User: The target is Knr4/Smi1-like domain-containing protein, and the starting binder is a nanobody. The structures and the binding outcomes we discuss are all computed by a model, not measured.
Target: MNYSQVEQFIKENVEDDDFTGRISIEKINEIQESLNVKLPESYKWFLKNYGAGGIYGVDILGHGKVSPRVVTVTENYRNHYGLIDGIVVIEYVDEFSYCLDTNKMEGGECPVILWENQEDYGRTVADNFLYFFMEELEESKENWEEDEDWEDEE
Starting nanobody: EVQLQASGGGFVQPGGSLRLSCAASGSNFDAYNIGWFRQAPGKEREFVSAIYADLKGRSYYADSVKGRFTISRDNSKNTVYLQMNSLRAEDTATYYCAPYFPGVRTIPPDYWGQGTQVTVSS

Backbone model:
């Protein structure tokens, strides 16, 4: 799986306001400094090209129009919910969050884990962000199309 | 961190309407999901509604208020609104707003302010 495949998927499916838009390398560096982490290359690629957001209901945290939501959310989790250093919150769902575990960085990439507000950081869901992101997009597209094909009207 | 202040409560007859405001100070309001909660005397605090910080502005409602209450936000004014229509006696409570992070299910005690009183009575 490579960046061009993901970029093509997005290009073919994106609508207005799905992503907040490109951010500079300086903003990416500010995020890393604020969280005291080194980010994996694939997530930096996402920030550089898309900022934050997603398609089909996927909503990857990154840099909003004004402020770096990934920083605000991650710091809040550290301050109030016991998230350890090195973990970066990149998506939250009703009952859990997906996070980068930068404590396990290898070759410029790190795993994506599922975290449920507890001491377990071993629930790996993807070997790296790029794989995680494409899987999320594909799965969400399938769910979106199934719902439209199934019922569709209110 | 964000500091939130609820206001706009009052006394209203059944069937009436009120609009509550949750005004924020501090930084990065646009990054916060905001929830409304309410507590009647002698009862546990309960979820009313939430609005997410995402680009789509997803919002959620407790079953007891669906169709009657509408949550909205204005990031240029750092404010979330709760429009409450068709009010009933059972909506009487102190209403609070707080940051809402669904992936962790609890709200730290330090986020709760004084709230704003809504009283629905003939």
């Amino acid at each position: 799986m490579n960046y061009s495949q993901v970029e093509q998927f997005i290009k073919e499916n994106v609508e207005d306001d799905d992503f907040t838009g490109r951010i500079s390398i300086e903003k990416i560096n500010e995020i890393q400094e604020s969280l005291n982490v080194k980010l994996p290359e694939s997530y930096k690629w996402f920030l550089k090209n898309y900022g934050a957001g997603g398609i089909y209901g996927v909503d990857i945290l990154g840099h909003g129009k004004v402020s770096p939501r990934v920083v605000t959310v991650t710091e809040n989790y550290r301050n109030h919910y016991g998230l350890i250093d090195g973990i970066v919150v990149i998506e939250y769902v009703d009952e859990f969050s997906y996070c980068l575990d930068t404590n396990k960085m290898e070759g410029g990439e790190c795993p994506v884990i599922l975290w449920e507000n507890q001491e377990d950081y071993g629930r790996t869901v993807a070997d790296n962000f790029l794989y995680f992101f494409m899987e999320e997009l594909e799965e969400s597209k399938e769910n979106w199309e199934e719902d439209e094909d199934w019922e569709d009207e209110e | 961190e964000v500091q939130l202040q609820a206001s706009g409560g009052g006394f209203v007859q059944p069937g009436g309407s009120l609009r509550l405001s949750c005004a924020a100070s501090g930084s990065n309001f646009d990054a916060y999901n905001i929830g409304w909660f309410r507590q009647a005397p002698g009862k546990e605090r309960e979820f009313v509604s939430a609005i997410y910080a995402d680009l789509k502005g997803r919002s959620y409602y407790a079953d007891s208020v669906k169709g009657r209450f509408t949550i909205s936000r204005d990031n240029s004014k750092n404010t979330v609104y709760l429009q409450m229509n068709s009010l009933r006696a059972e909506d009487t409570a102190t209403y609070y707003c707080a940051p809402y992070f669904p992936g962790v299910r609890t709200i730290p005690p330090d986020y709760w302010g004084q709230g704003t009183q809504v009283t629905v009575s003939s």
Round one is a single substitution in CDR3, Gly103 to Gln. Counting residues straight along each chain, binder Gly103 makes only faint contact with the target's Tyr77, Tyr92, Asp94, Glu95, Phe96 and Ser97. In which direction should affinity shift?

Model: Downward; the predicted affinity drops. Yet Gln103 gains contacts: a hydrogen bond to the target's Tyr77, a backbone-to-backbone hydrogen bond with Asp94, and contact with Tyr92, Glu95 and Phe96. Binder Val104 loses its contact with Tyr77. Perhaps a side chain here costs room or flexibility that glycine provides. The starting design remains the best design so far.

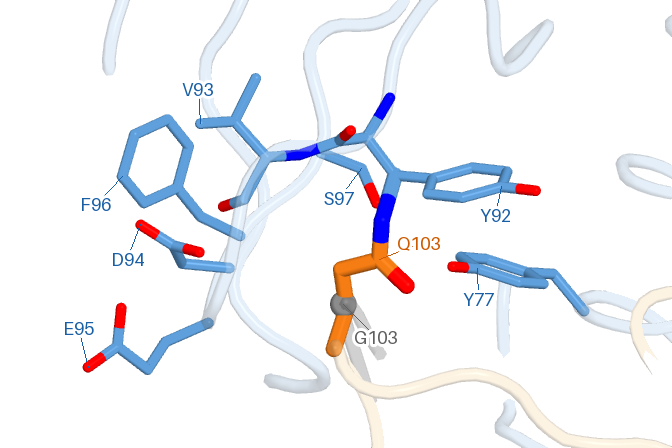
Gly103 to Gln near the target's Tyr77, Tyr92, Asp94 and Phe96, with the old side chain in gray, the new one in orange and the target's residues in blue. In every panel, a dashed line is a polar contact in that particular model; the discussion ignores those that don't recur across predictions.

User: Next, two neighbours change together: Pro102 to Val and Gly103 to Lys. Binder Pro102 rests against the target's Tyr92, and Gly103 has the faint contacts you just heard about. Is this pair a gain in affinity?

Model: No, it is predicted to reduce affinity by a large margin. The model finds no reliable placement for this variant, so there are no new contacts to interpret. Lysine's positive charge might look attractive beside the target's Asp94 and Glu95, but that doesn't rescue the pair. The blame can't be divided between the two, and neither is kept.

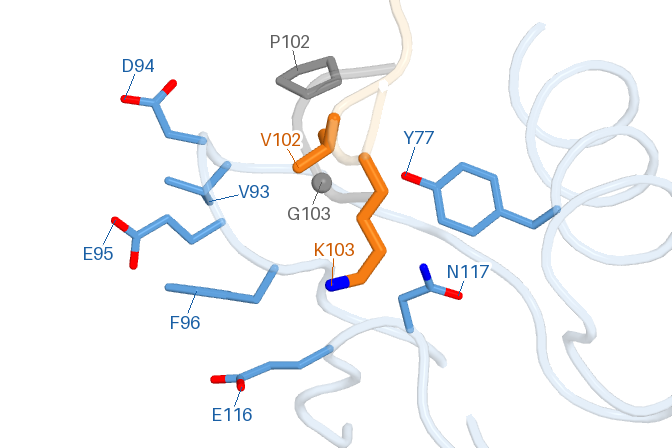
Pro102 to Val and Gly103 to Lys, laid onto the earlier design's pose, near the target's Tyr77, Asp94, Glu95 and Phe96.

User: Now Pro102 to Arg with Tyr111 to Ser, both in CDR3. Pro102 still sits against the target's Tyr92. Binder Tyr111 lies on the target's helix, hydrogen-bonded to Asn76 and His80 and in contact with His80. Should this pair be avoided?

Model: Yes, predicted binding drops sharply. Again the model can't place the variant with confidence, so its contacts explain nothing. One plausible factor is that serine is too small to replace tyrosine's broad contact with His80, but the arginine may matter just as much. The best design so far is unchanged.

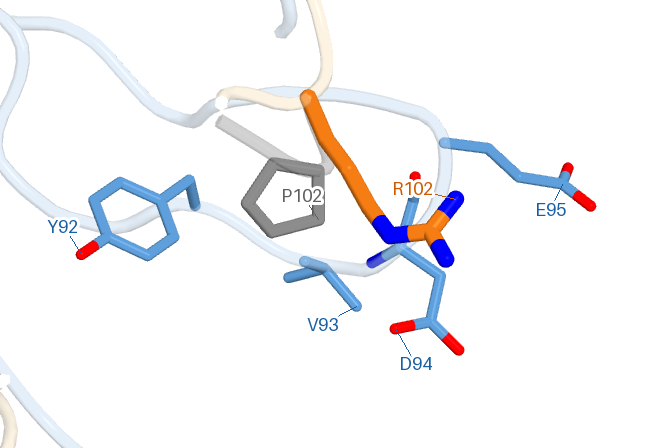
Pro102 to Arg, laid onto the earlier design's pose, near the target's Tyr92, Asp94 and Glu95.

User: Moving to CDR1, the substitution is Asn33 to Tyr. Binder Asn33 hydrogen-bonds to the target's Tyr92. What impact would you expect on binding?

Model: Negative, most likely: the variant is predicted to bind less well. Its pose is uncertain, so the fate of that hydrogen bond is unknown. Tyrosine is much larger than asparagine, and crowding is a reasonable guess. Asn33 stays.

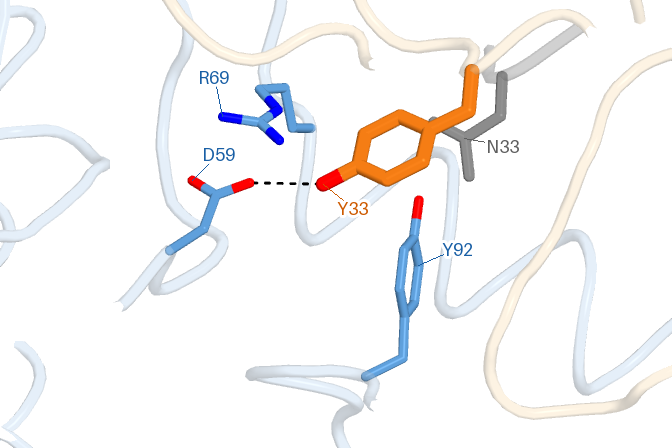
Asn33 to Tyr near the target's Asp59, Arg69 and Tyr92.

User: Back to position 111, this time alone: Tyr111 to Leu. The tyrosine has its hydrogen bonds to the target's Asn76 and His80, plus contact with His80. Stronger or weaker?

Model: Stronger, by prediction. Leu111 gives up both hydrogen bonds and keeps only the contact with His80, while its neighbour, binder Asp110, picks up a hydrogen bond to His80. A compact, greasy side chain may simply suit this spot better than a polar aromatic one. Leu111 is carried forward.

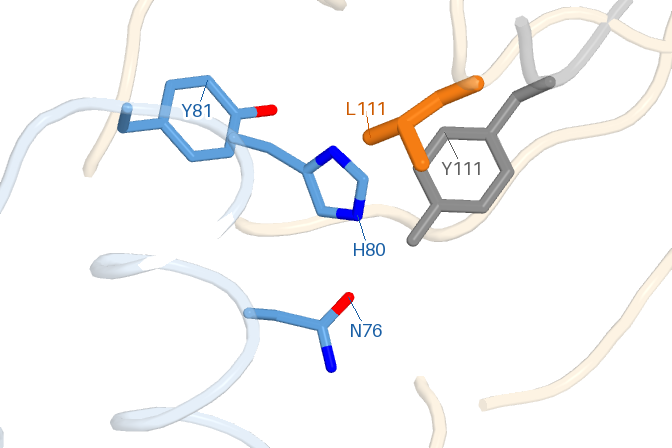
Tyr111 to Leu near the target's Asn76, His80 and Tyr81.

User: On that new background, Arg105 to Tyr. Binder Arg105, in CDR3, touches the target's Glu95 and forms a salt bridge with it. Which way does affinity move?

Model: Down, according to the model. Tyr105 still touches Glu95, but the salt bridge is gone, and binder Glu1 also loses a hydrogen bond to the target's Asn79. The likely reason is charge: tyrosine can't pair with an acidic residue as arginine does. Arg105 stays in the best design so far.

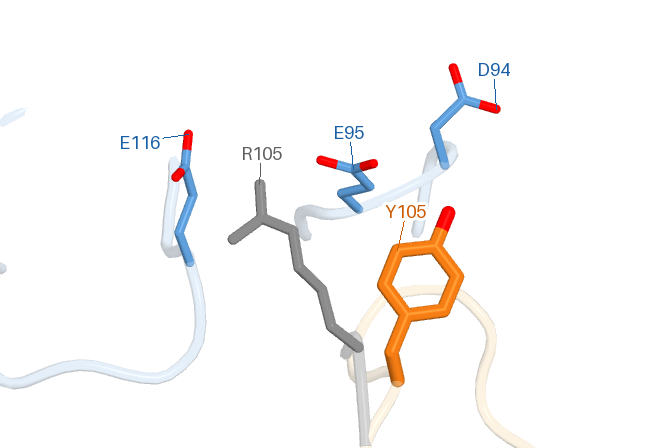
Arg105 to Tyr near the target's Asp94, Glu95 and Glu116.

User: Then a pair, Tyr32 to Trp in CDR1 and Leu111 to Val in CDR3. Binder Tyr32 touches the target's Thr72 and hydrogen-bonds to Asn76; Leu111 lies against His80. Does this gain affinity?

Model: No, a large loss is predicted. The variant has no dependable pose, so the contacts can't say why. Tryptophan is bulkier than tyrosine and valine is shorter than leucine, so either could upset the fit. Tyr32 and Leu111 both remain.

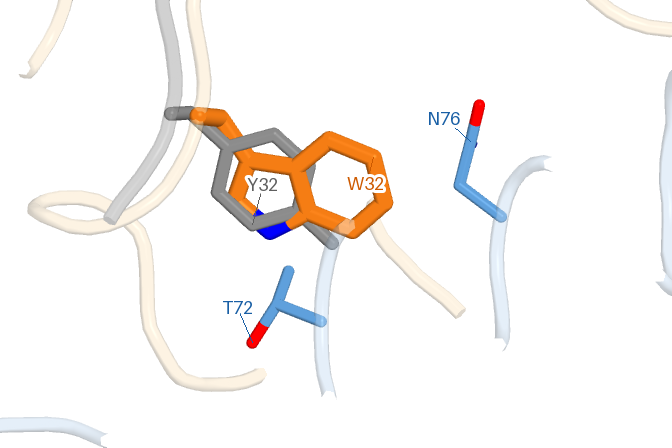
Tyr32 to Trp near the target's Thr72 and Asn76.

User: Another CDR3 pair: Phe101 to Trp and Asp110 to Glu. Binder Phe101 sits on the target's helix against Val73, Asn76 and Tyr77, and Asp110 hydrogen-bonds to His80. Should these be avoided?

Model: No, together they are predicted to improve binding. Trp101 keeps all three contacts, adds Tyr81 and Tyr92, and hydrogen-bonds to Asn76. Glu110 retains the bond to His80. The larger aromatic surface of tryptophan is a likely contributor, though the two changes weren't separated. Both join the best design so far.

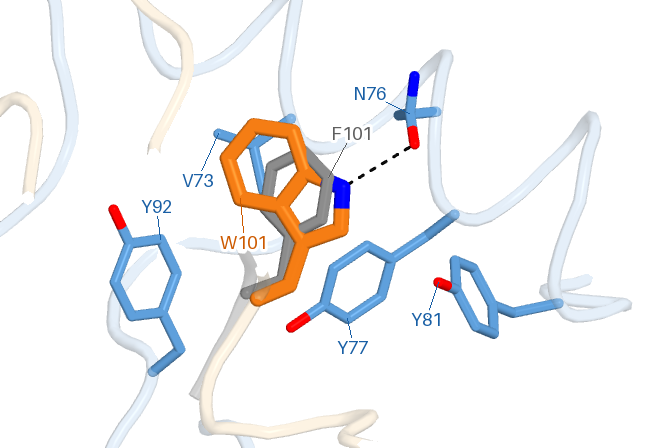
Phe101 to Trp near the target's Val73, Asn76, Tyr77, Tyr81 and Tyr92.

User: Next, Leu55 to Phe in CDR2 with Gly103 to Asp in CDR3. Binder Leu55 touches the target's Asp17, Phe19, Thr20 and Lys65, while Gly103 has only marginal contacts around Tyr77, Tyr92 and Glu95. What is the impact?

Model: Negative, most likely, with weaker binding predicted. Phe55 loses Phe19 and Lys65 but reaches Asp18. Asp103 gains a hydrogen bond to Tyr77 and a backbone-to-backbone one with Val93, yet binder Glu1 and Pro102 each lose a hydrogen bond elsewhere. As with glutamine, added contacts at 103 don't bring a better prediction, perhaps because any side chain strains this spot. Neither substitution is kept.

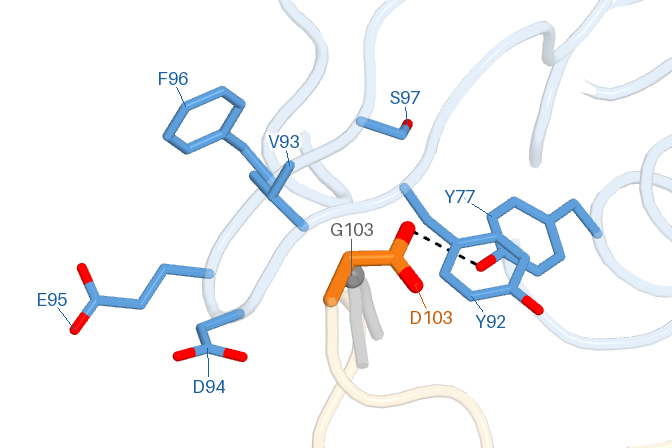
Gly103 to Asp near the target's Tyr77, Tyr92, Val93, Asp94 and Phe96.

User: Now Asn33 to Asp and Pro102 to Met. Asn33 hydrogen-bonds to the target's Tyr92; Pro102 touches Tyr92 too, and shares a backbone-to-backbone hydrogen bond with Glu95. Would the variant bind more strongly or more weakly?

Model: More strongly, the model predicts. Asp33 keeps the bond to Tyr92 and adds a salt bridge with the target's Arg69. Met102 still touches Tyr92 but loses the backbone bond to Glu95, while binder Gly103 gains one with Asp94. The new charge pairing is a sensible explanation, though methionine's share is unknown. Both are carried forward.

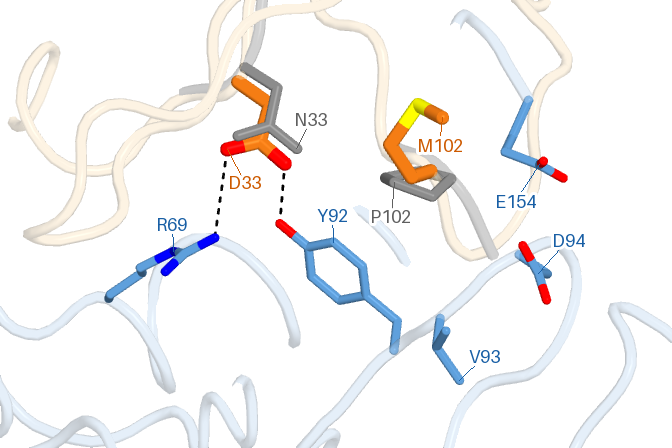
Asn33 to Asp and Pro102 to Met near the target's Arg69, Tyr92, Val93 and Asp94.

User: Arg105 returns, as Arg105 to Leu. In the current design it touches the target's Asp94 and Glu95, and its salt bridge is now with Asp94. Which direction?

Model: Sharply downward, by prediction. Leu105 touches only Glu95 and has no salt bridge, and binder Val104 loses contact with the target's Asn117. A greasy side chain leaves the acidic pair without a positive partner, which fits the tyrosine result as well. Arg105 stays.

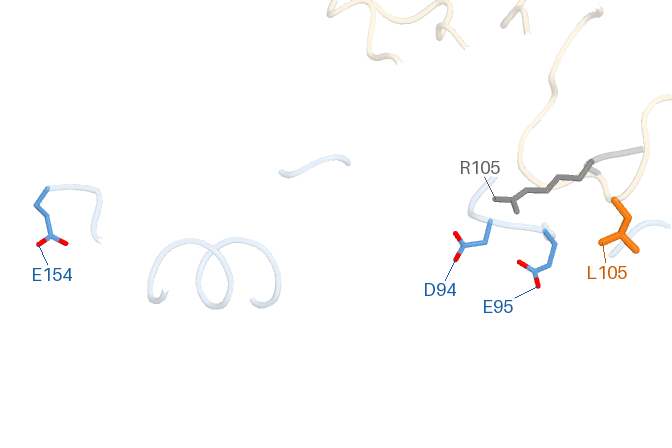
Arg105 to Leu near the target's Asp94, Glu95 and Glu154.

User: Two recently changed positions change again: Asp33 to Gln and Trp101 to Tyr. Asp33 holds its salt bridge with the target's Arg69 and its hydrogen bond to Tyr92; Trp101 touches Val73, Asn76, Tyr77 and Tyr81. Is that a gain?

Model: No, predicted affinity falls a long way. Gln33 keeps the bond to Tyr92 but not the salt bridge. Tyr101 keeps all four contacts and gains a hydrogen bond to Asn76. Binder Asp30 loses its contacts with Val66 and Ser67, and Ala53 loses Arg69. Losing the negative charge at 33 probably hurts, but the pair doesn't isolate it. The best design so far stands.

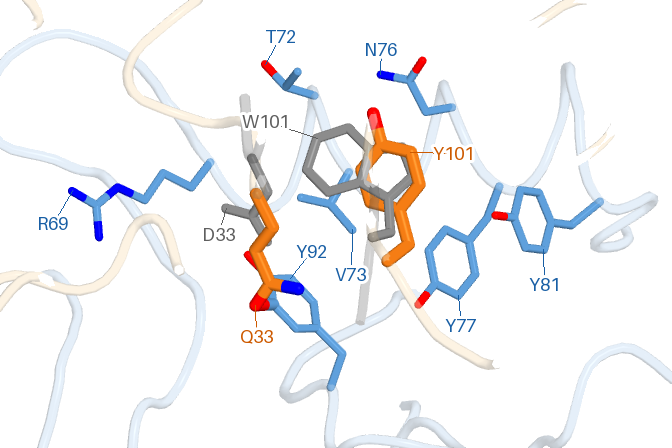
Asp33 to Gln and Trp101 to Tyr near the target's Arg69, Val73, Asn76, Tyr77 and Tyr92.

User: Consider Val104 to Ala with Leu111 to Phe. Binder Val104 fits against the target's Tyr77, Tyr81 and Asn117, and Leu111 against His80. Should they be avoided?

Model: Yes, a large drop in binding is predicted. Ala104 no longer reaches Asn117, Phe111 still touches His80, and binder Trp101 loses Tyr81. Alanine's smaller size could leave a gap, but phenylalanine's bulk may also contribute. Val104 and Leu111 are retained.

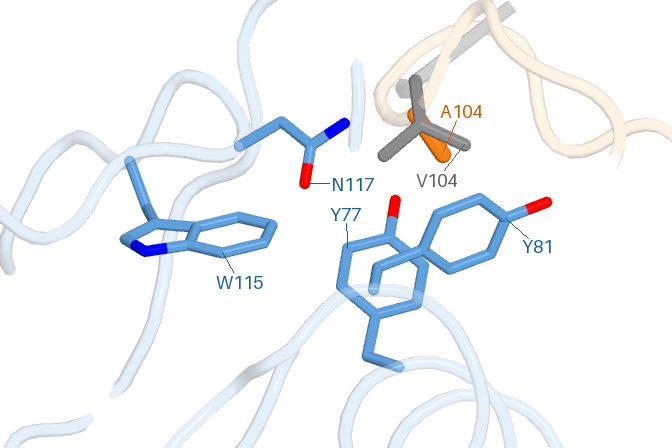
Val104 to Ala near the target's Tyr77, Tyr81, Trp115 and Asn117.

User: A single CDR3 substitution follows: Thr106 to Ile. The backbone of binder Thr106 hydrogen-bonds to the target's Tyr81. What effect on binding?

Model: Negligible, most likely; the two are predicted to be about equal. Ile106 makes the same backbone hydrogen bond to Tyr81. Since the backbone does the work, the side chain probably matters little. With no gain to carry forward, Thr106 stays.

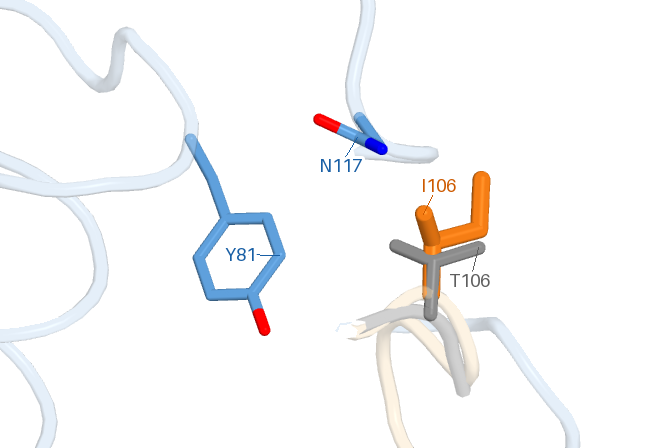
Thr106 to Ile near the target's Tyr81 and Asn117.

User: Next come Trp101 to Thr and Val104 to Ile. Trp101 covers the target's Val73, Asn76, Tyr77 and Tyr81; Val104 touches Tyr77, Tyr81 and Asn117. Stronger or weaker?

Model: Weaker, and by a wide margin in the prediction. Thr101 touches only Tyr77 and Tyr92, whereas Ile104 keeps every contact valine had. Binder Tyr32 also loses its hydrogen bond to Asn76. Replacing a large aromatic with a small side chain is the likelier cause, though isoleucine isn't cleared. Both original residues remain.

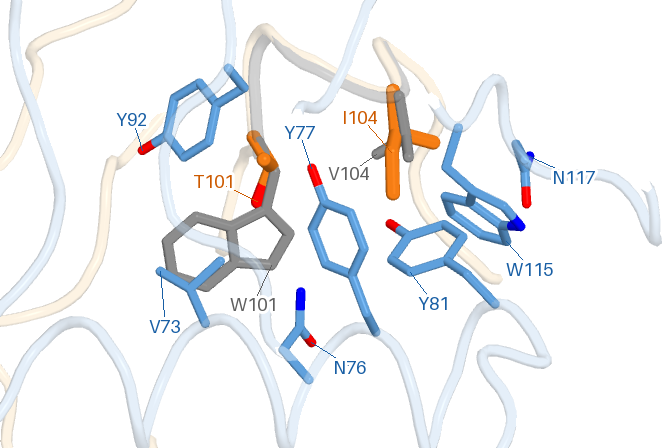
Trp101 to Thr and Val104 to Ile near the target's Val73, Asn76, Tyr77, Tyr81 and Asn117.

User: Position 102 comes back with 105: Met102 to Pro and Arg105 to Ser. Met102 touches the target's Tyr92; Arg105 touches Asp94 and Glu95, with its salt bridge to Asp94. Where does affinity go?

Model: Down, the model suggests. Pro102 touches Tyr92 and also Asp94, but Ser105 has only a trace of contact with Glu95 and no salt bridge. Loss of arginine's charge again offers a simple reason, although the return to proline could contribute. Met102 and Arg105 stay.

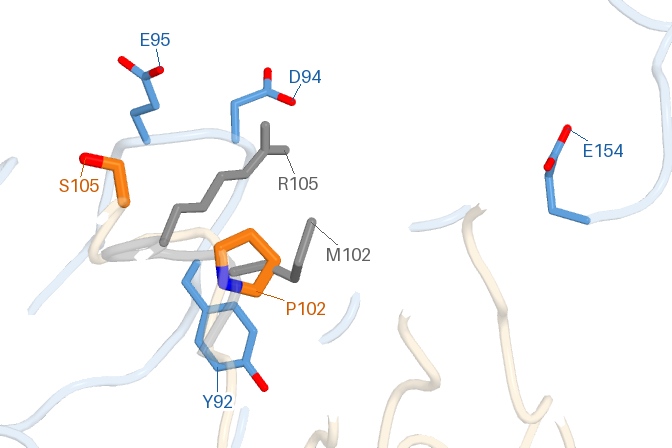
Met102 to Pro and Arg105 to Ser near the target's Tyr92, Asp94 and Glu95.

User: Now Leu55 to Asp in CDR2 and Glu110 to His in CDR3. Leu55 touches the target's Asp17, Phe19, Thr20 and Lys65; Glu110 touches His80 and hydrogen-bonds to it. Does affinity improve?

Model: No, it is predicted to fall steeply. Asp55 touches only Lys65, while His110 keeps both interactions with His80. Nearby, binder Lys56 loses its salt bridge with the target's Asp18. An acidic side chain is probably a poor match for a patch containing Asp17, Asp18 and Phe19, but histidine's part is unresolved. The best design so far is unchanged.

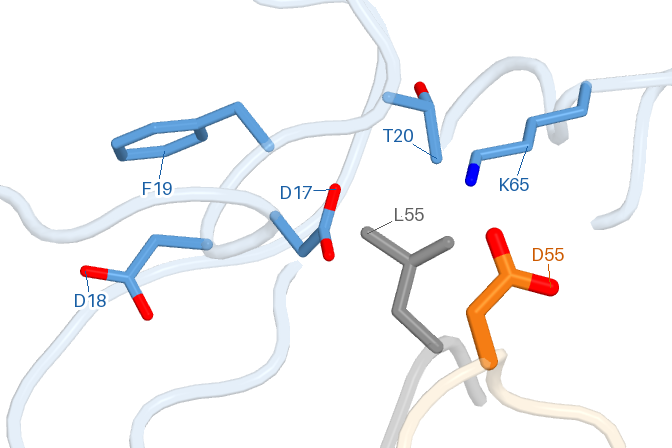
Leu55 to Asp near the target's Asp17, Asp18, Phe19, Thr20 and Lys65.

User: And Tyr32 to Leu with Ala53 to Asp? Tyr32 touches the target's Thr72 and hydrogen-bonds to Asn76; Ala53, in CDR2, sits against Arg69. Should these be avoided?

Model: Yes, binding is predicted to drop heavily. Leu32 hardly meets Thr72 and can't make the hydrogen bond to Asn76. Asp53 forms a backbone hydrogen bond to Arg69, but its acidic side chain makes no salt bridge there. The loss of tyrosine's polar, aromatic side chain is a likely factor, without clearing Asp53. Neither is kept.

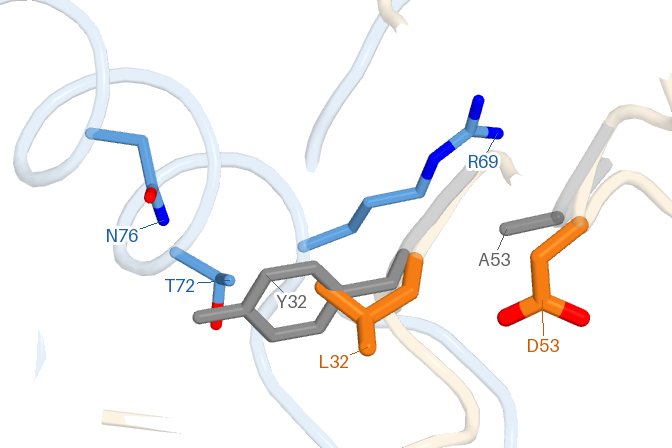
Tyr32 to Leu and Ala53 to Asp near the target's Arg69, Thr72 and Asn76.

User: Which design comes out best overall, and what does this target want from a binder?

Model: The best is the one carrying Asn33 to Asp, Phe101 to Trp, Pro102 to Met, Asp110 to Glu and Tyr111 to Leu. It is predicted to bind far better than the start, though whether it really binds is unknown.
Final design: EVQLQASGGGFVQPGGSLRLSCAASGSNFDAYDIGWFRQAPGKEREFVSAIYADLKGRSYYADSVKGRFTISRDNSKNTVYLQMNSLRAEDTATYYCAPYWMGVRTIPPELWGQGTQVTVSS

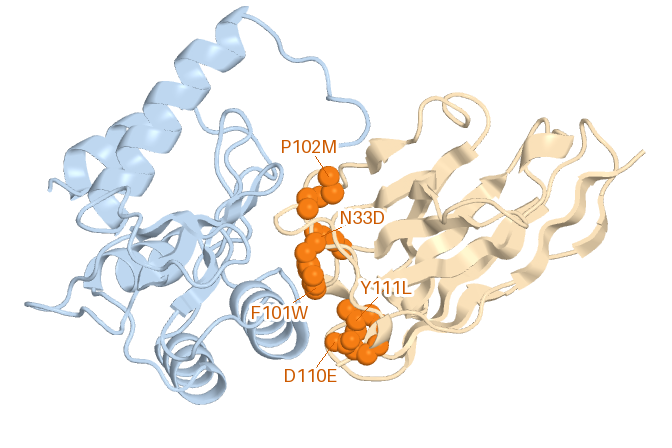
The whole final complex, with the target in pale blue, the binder in pale orange and the side chains that differ from the start as orange spheres.

User: And the lessons, position by position?

Model: The clearest one is at 105. The predictions favor arginine facing the target's acidic Asp94 and Glu95; tyrosine and leucine each fare worse alone, and serine does so in a pair.

Against the target's helix, they favor a broad aromatic at 101, with tryptophan in the best design, and leucine at 111, which improves on tyrosine by itself. Tyrosine at 32 and valine at 104 look worth keeping, but their replacements were only tried in pairs.

At 33, a small acidic residue can pair with the target's Arg69 while still bonding to Tyr92; tyrosine is disfavored there. Methionine at 102 and glutamate at 110 belong to winning pairs, so their own value is less certain.

Keep glycine at 103: glutamine is worse alone, and lysine and aspartate appear only in losing pairs. In CDR2, leucine at 55 suits the patch around Phe19 and Lys65, and an acidic residue looks risky. Position 106 seems tolerant, at least of isoleucine.

Above all, don't just count contacts. Glutamine at 103 gains several and is still predicted to bind less well, while leucine at 111 gives up two hydrogen bonds and is predicted to bind better.